Side-chain swaps in a nanobody against a Caldimonas DUF4936 protein

The target was a DUF4936 domain-containing protein from Caldimonas: MGTAALPPADRHLNACAVTSATPGSSADPAGTGGARTLFIYYRVASSQAAAARPAVEALQDRLREALPGLQTQLLRRPEEKDGQQTWMEIYSHPQGVSPQAQDRIEAAARELQALCPGPRHVEVFVACAS

The starting nanobody, numbered sequentially along its chain, was: QVQLVESGGGSVQAGGSLRLSCAASGVRGRILNMGWFRQAPGKQREFVAAITPSRGKLYYADSVKGRFTITRDNAKNTMYLQMDSLKPEDTAVYYCNALIVRGDVILAFYWGQGTQVTVSS

In silico complex, binder last:
Amino acid sequence: MGTAALPPADRHLNACAVTSATPGSSADPAGTGGARTLFIYYRVASSQAAAARPAVEALQDRLREALPGLQTQLLRRPEEKDGQQTWMEIYSHPQGVSPQAQDRIEAAARELQALCPGPRHVEVFVACAS
Amino acid sequence: QVQLVESGGGSVQAGGSLRLSCAASGVRGRILNMGWFRQAPGKQREFVAAITPSRGKLYYADSVKGRFTITRDNAKNTMYLQMDSLKPEDTAVYYCNALIVRGDVILAFYWGQGTQVTVSS
């Protein structure tokens, strides 16, 4: 996996370093409508799904404890394809999932690669408008 | 150091029962999940059952549902697998496993050495 590094550290550093810092942007940018929601999806072999589910659920339980107010979901596509399921982890917070929280969430999943070895695809969304 | 020790394996005729135990010691963090896997000769290790102590949620592989029951004694950090209506295809080395928090959100899997279960027809 030559380029399979999960969200590069520069995304984290870029979020911290690219601050516009204009005085007019002092409000909580992660408030209603602008709050970051994290979507992580990946493939799970159907033969591994029974082993993976308790581990992912335990991971999400720990993350909710470690990040107060964090909300989590675990979803899958209803259809299988080629013996694979597609799973989606969703992480949200009323104040938004900060880049630092995102780093912690992604780091926590590192041990799960043994059960879900394919790439984890990470997407961040905010509401289009309030 | 974390150690997981299985016991209770042995030989039994088809239709019989066995009860496995897994005792965890040396745990510094919190156990998030404990479970059982098994490996028959020439096959990949497969999931059998798991329990999440904080939620009391139970998970079973389809091949063992209705025959196996996982329980946990939270005070003793010991997990049990009651295996009823055993079949020759249940013959395997059974491994217990635990997912443990080692700091902040860093998780680690730990495995026992395994205990042999043999079911003769």

All structures were computed rather than measured, as was each verdict on whether a swap strengthened, weakened or preserved binding.

The first variant was S54→A + I106→L. In the nanobody, S54 in CDR2 grazed target D61, and I106 in CDR3 had no regular partner. It scored above the starting design and became the parent sequence. L106 now packed against target A107, while A54 made no lasting contact. Leucine's shape may have suited that small nonpolar patch, although contacts at binder N33 and V101 were lost.

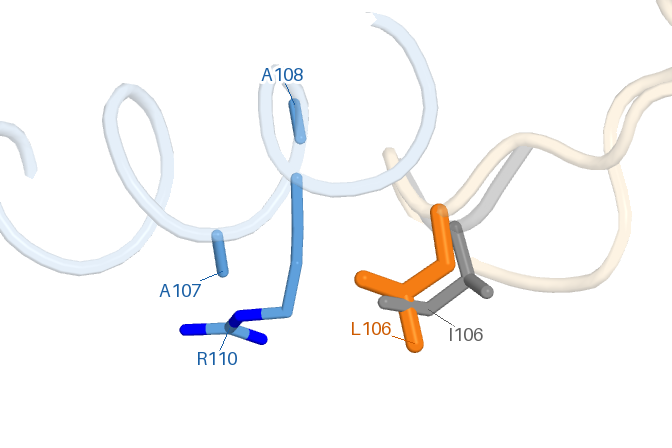
I106→L near target A107, A108 and R110, with the old side chain gray, the new one orange and target residues blue. Here and below, any dashes link polar atoms that lie close in one sampled model; the description keeps to bonds found in a majority of the models.

Next came Y59→W + L106→G. The CDR2 tyrosine lay against target R53, P54 and E57 and hydrogen-bonded to E57, while L106 rested on target A107. This scored below the parent sequence. Tryptophan kept the packing without the hydrogen bond, and glycine left no side chain to cover A107. Either loss could have been responsible.

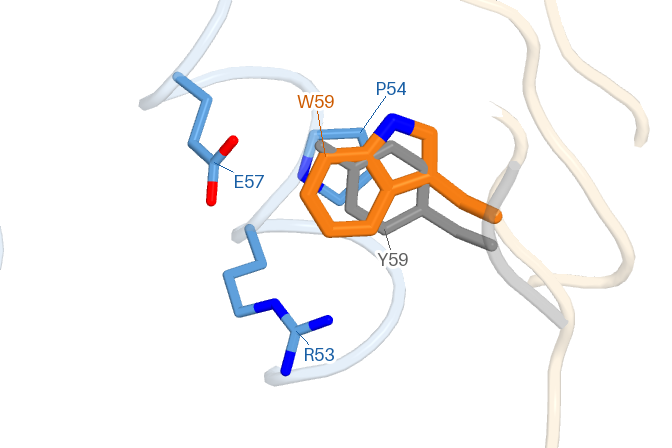
Y59→W beside target R53, P54 and E57.

R30→D + L107→W changed a CDR1 arginine that formed a salt bridge with target E65 near the like-charged R62, and a CDR3 leucine that packed on target L59. The variant scored far below the parent sequence. No reliable binding arrangement emerged, leaving the cause uncertain.

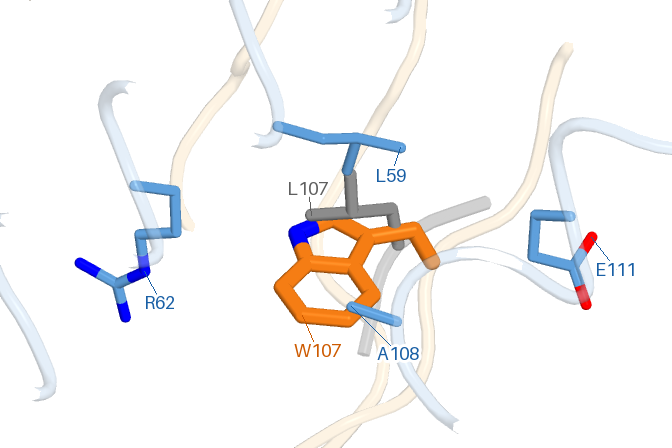
L107→W with target L59, R62, A108 and E111.

T52→H + L107→Y replaced a CDR2 threonine with no steady partner and the same leucine on target L59. It too scored far below the parent sequence. The model could not place it confidently, so neither new ring could be singled out.

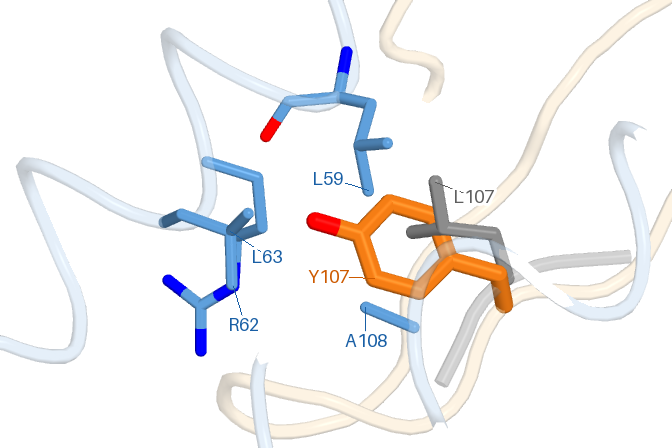
L107→Y, overlaid on the earlier design's pose, near target L59, R62, L63 and A108.

In L32→T + G103→P, the old CDR1 leucine packed against target A58 and R62, and the CDR3 glycine brushed R62. The result fell far below the parent sequence, with no dependable pose. Threonine offers less nonpolar surface and proline restricts the backbone, but those explanations were only guesses.

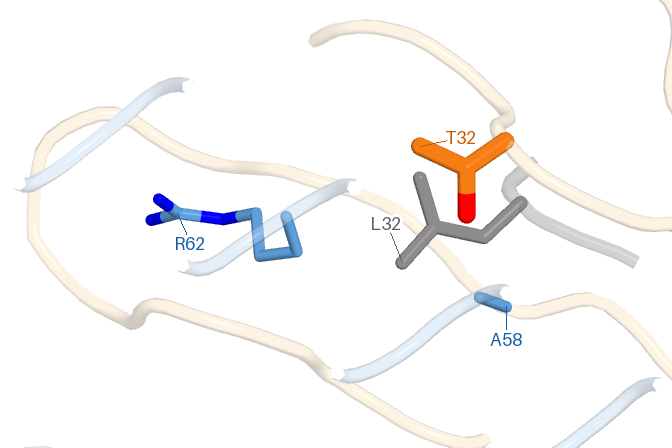
L32→T next to target A58 and R62.

R30→Y + Y59→F involved the arginine paired with target E65 and the tyrosine bonded to target E57. This pair scored far below the parent sequence. Y30 found no stable partner, and F59 kept the ring packing but had no hydroxyl for E57. That missing hydrogen bond was a plausible cost, though it was not tested alone.

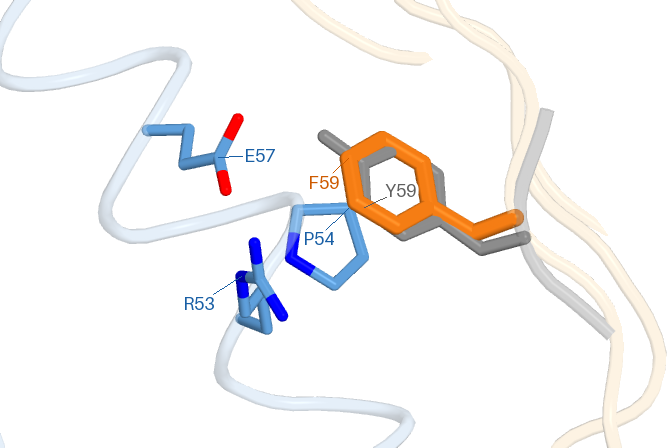
Y59→F against target R53, P54 and E57.

R30→V + L107→N again changed the binder's partners for target E65 and L59. It landed far below the parent sequence, without a trustworthy pose. A polar amide may have been a poor neighbor for L59, but there were no contacts to check this against.

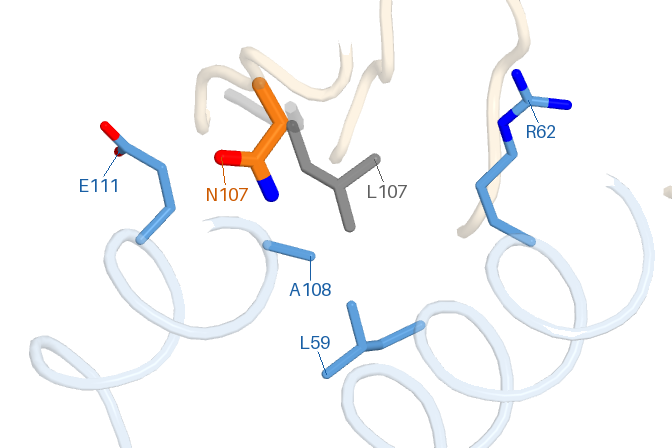
L107→N, superimposed on the earlier design's pose, with target L59, R62, A108 and E111.

With N33→A + F109→Y, the old CDR1 asparagine only skimmed target P54, A55 and A58, while the CDR3 phenylalanine packed on target E111, L112 and L115. The variant scored above the parent sequence and replaced it. A33 lightly touched A58, and Y109 stayed on both leucines and made a backbone hydrogen bond to E111. That bond, or removing an amide from a nonpolar patch, may have helped.

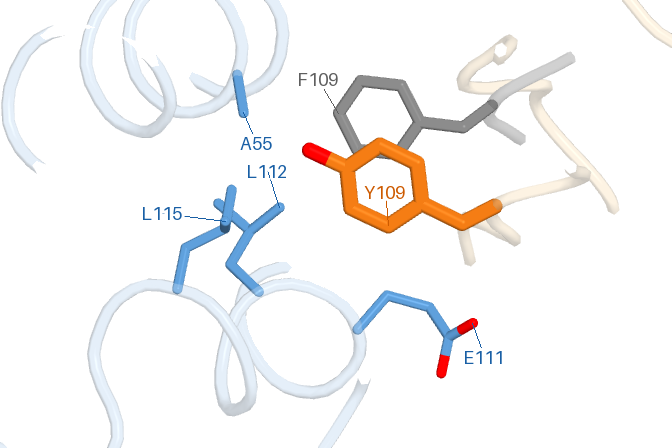
F109→Y among target A55, E111, L112 and L115.

G103→N + L107→F altered the glycine near target R62 and the leucine now touching target L59 and E111. It scored about level with the parent sequence and was not kept. N103 had no steady partner, F107 extended the packing to L112, and binder R102 gained a salt bridge to E111. So an aromatic ring could fit at 107, but the added contacts brought no net gain.

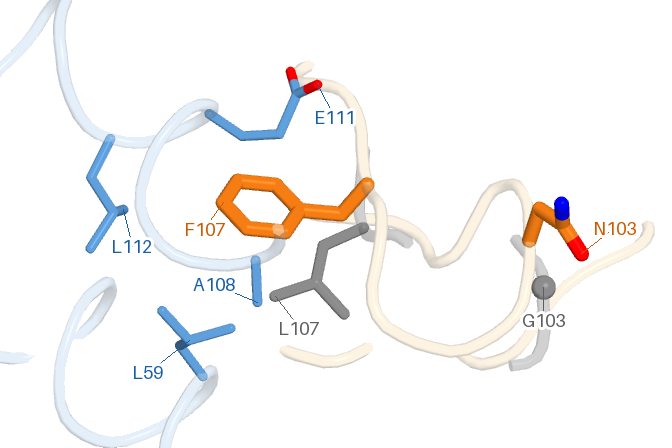
L107→F and G103→N, shown with target L59, A108, E111 and L112.

R30→G + L107→A trimmed the arginine bridging to target E65 and the leucine against target L59 and E111. This one scored above the parent sequence and was carried forward. G30 made no persistent contact and A107 only grazed its neighbors, but binder L99 now packed on target L59, perhaps using the vacated room. The E65 salt bridge was evidently dispensable in this combination, so its loss alone seemed unlikely to explain the earlier results at position 30.

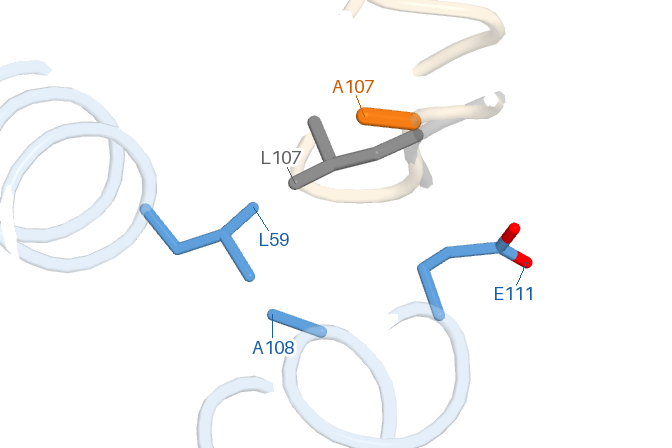
L107→A near target L59, A108 and E111.

Y59→S + D104→F replaced the tyrosine on target R53, P54 and E57, along with a CDR3 aspartate that had a salt bridge to target R104 and a backbone hydrogen bond to R62. It scored far below the parent sequence and could not be positioned reliably. Losing both the ring and the charge was probably too much.

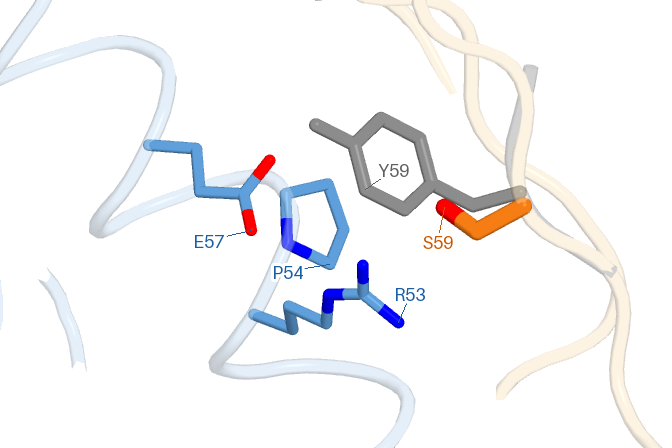
Y59→S, laid onto the earlier design's pose, beside target R53, P54 and E57.

R55→M + K57→R lay in CDR2. Binder R55 packed on and paired with target D61, near R64, while K57 paired with target E57, near R53. The variant scored roughly the same as the parent sequence, which stayed in place. M55 preserved the packing and R57 took over the salt bridge to D61, suggesting that the positive charge could come from either position.

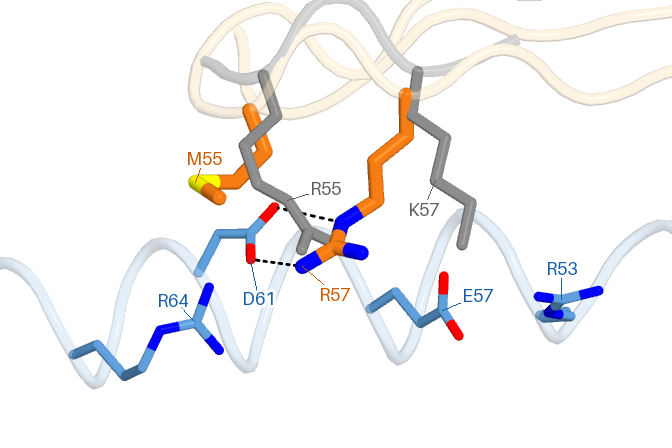
K57→R and R55→M with target R53, E57, D61 and R64.

L32→A + V105→A shortened the leucine on target R62 and a CDR3 valine nestled against target L63, R104 and A108. It came in far below the parent sequence. A32 still packed on R62, but A105 only brushed its surroundings, and binder D104 lost its backbone bond to R62. The underfilled spot at 105 looked the likelier cause, despite new packing from binder V101 and L106.

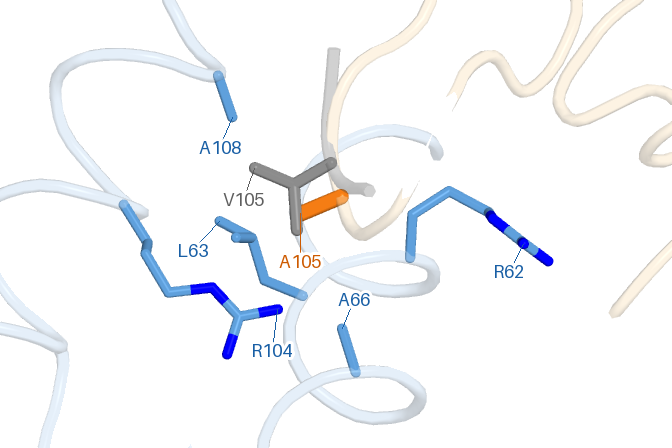
V105→A amid target R62, L63, A66, R104 and A108.

A108→K + Y109→F changed a CDR3 alanine that just reached target E111 and the tyrosine, by then packing only on target L115. The pair scored above the parent sequence and took its place. K108 packed along E111, and the restored phenylalanine contacted target A55, E111, A114 and L115, with a backbone hydrogen bond to E111. Broader packing probably helped, and lysine suited an acidic neighbor, though no salt bridge appeared. The tyrosine hydroxyl was apparently unnecessary.

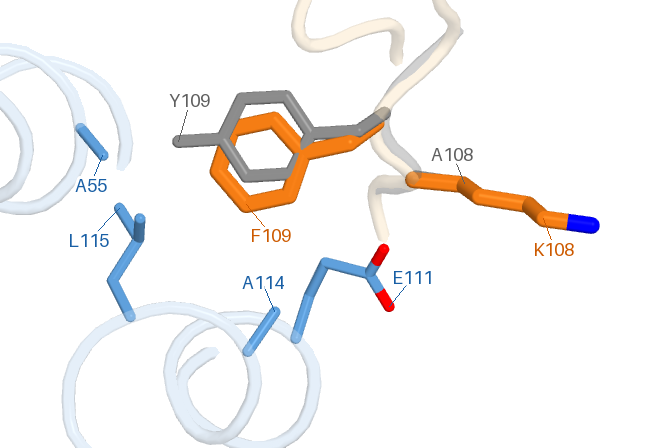
Y109→F and A108→K by target A55, E111, A114 and L115.

L32→N + F109→W replaced the leucine on target R62 and that widely connected phenylalanine. This scored below the parent sequence. N32 added a hydrogen bond to R62, but W109 retained only target A55, and binder K108 and L99 came away from target E111 and L59, respectively. The larger ring may have unseated CDR3.

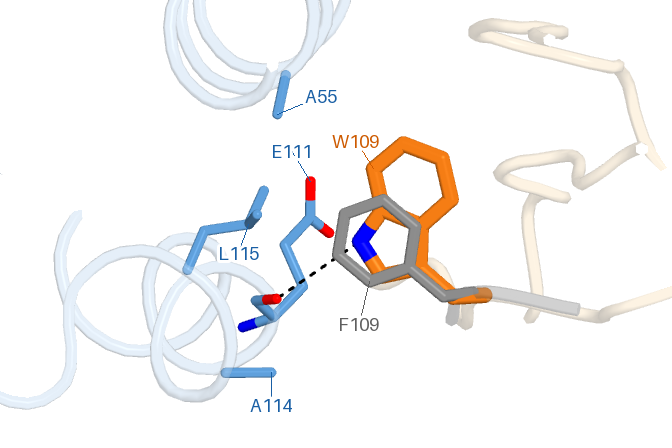
F109→W with target A55, E111, A114 and L115.

A50→V + Y59→N changed the binder's CDR2 alanine on target P54 and the tyrosine spanning target R53, P54 and E57. The outcome was far below the parent sequence. V50 still met P54, but N59 traded all the ring's contacts for a hydrogen bond to the backbone of target A50. Framework F47 also left P54, suggesting that this whole patch had loosened.

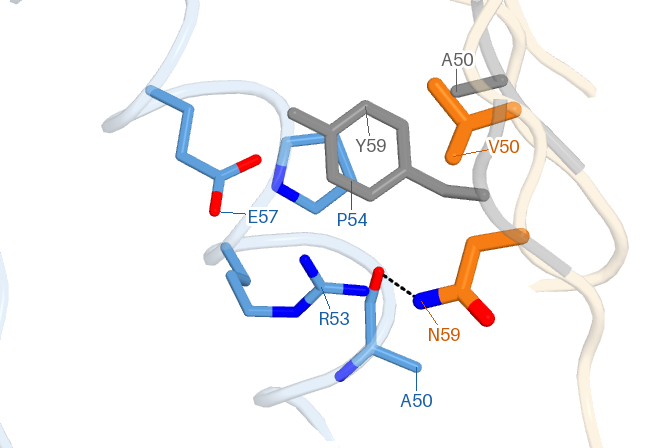
Y59→N and A50→V near target A50, R53, P54 and E57.

R55→G + K108→H replaced the arginine then bridging target E57 and D61, and the lysine along target E111. It scored far below the parent sequence. H108 hydrogen-bonded to E111, but G55 hardly reached D61. Unlike the methionine variant, this one supplied neither packing nor a replacement charge for D61, which may explain the drop.

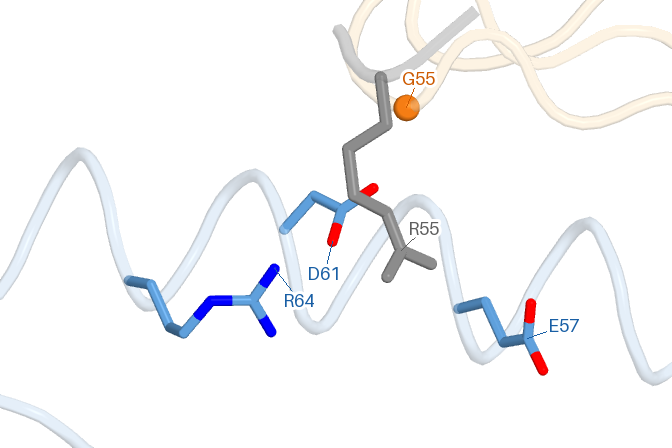
R55→G beside target E57, D61 and R64.

The best design was therefore the one made by A108→K + Y109→F. It scored far above the start, had a confidently predicted interface, and carried R30→G + N33→A + S54→A + I106→L + L107→A + A108→K.

Its sequence was: QVQLVESGGGSVQAGGSLRLSCAASGVRGGILAMGWFRQAPGKQREFVAAITPARGKLYYADSVKGRFTITRDNAKNTMYLQMDSLKPEDTAVYYCNALIVRGDVLAKFYWGQGTQVTVSS

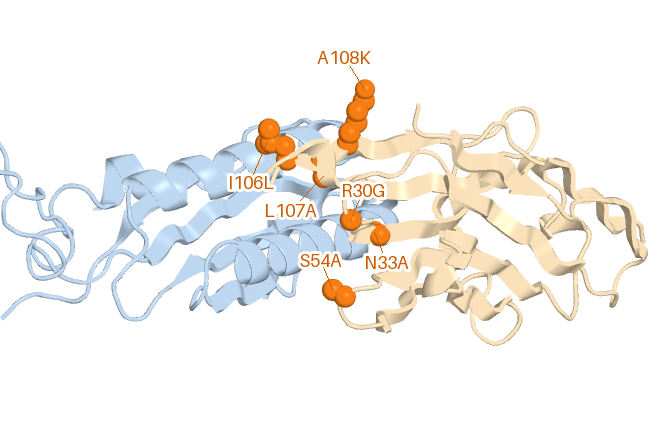
The final complex, with the target pale blue, the binder pale orange and side chains that differ from the start as orange spheres.

Since every swap came with a partner, the lessons for single positions remained inferences. On this helical face, the predictions favored tyrosine at binder 59, with its ring over target P54 and its hydroxyl available to E57. Every variant that replaced it scored lower. Framework F37 and F47, never varied, covered target A51 nearby. In CDR2, the models preferred a long side chain on target D61 and a positive charge at binder 55 or 57 to pair with it.

Elsewhere, they favored binder L32 on target R62, D104 paired with target R104, V105 against target L63 and A108, and L106 on target A107. Lysine at binder 108 and phenylalanine at 109 suited the stretch from target E111 to L115. Small residues did well at binder 30, 33, 54 and 107, the last perhaps leaving room for L99 on target L59. The predictions argued against shrinking binder 32, 55, 59 or 105, putting tryptophan at 109, or expecting an extra hydrogen bond to make up for lost packing.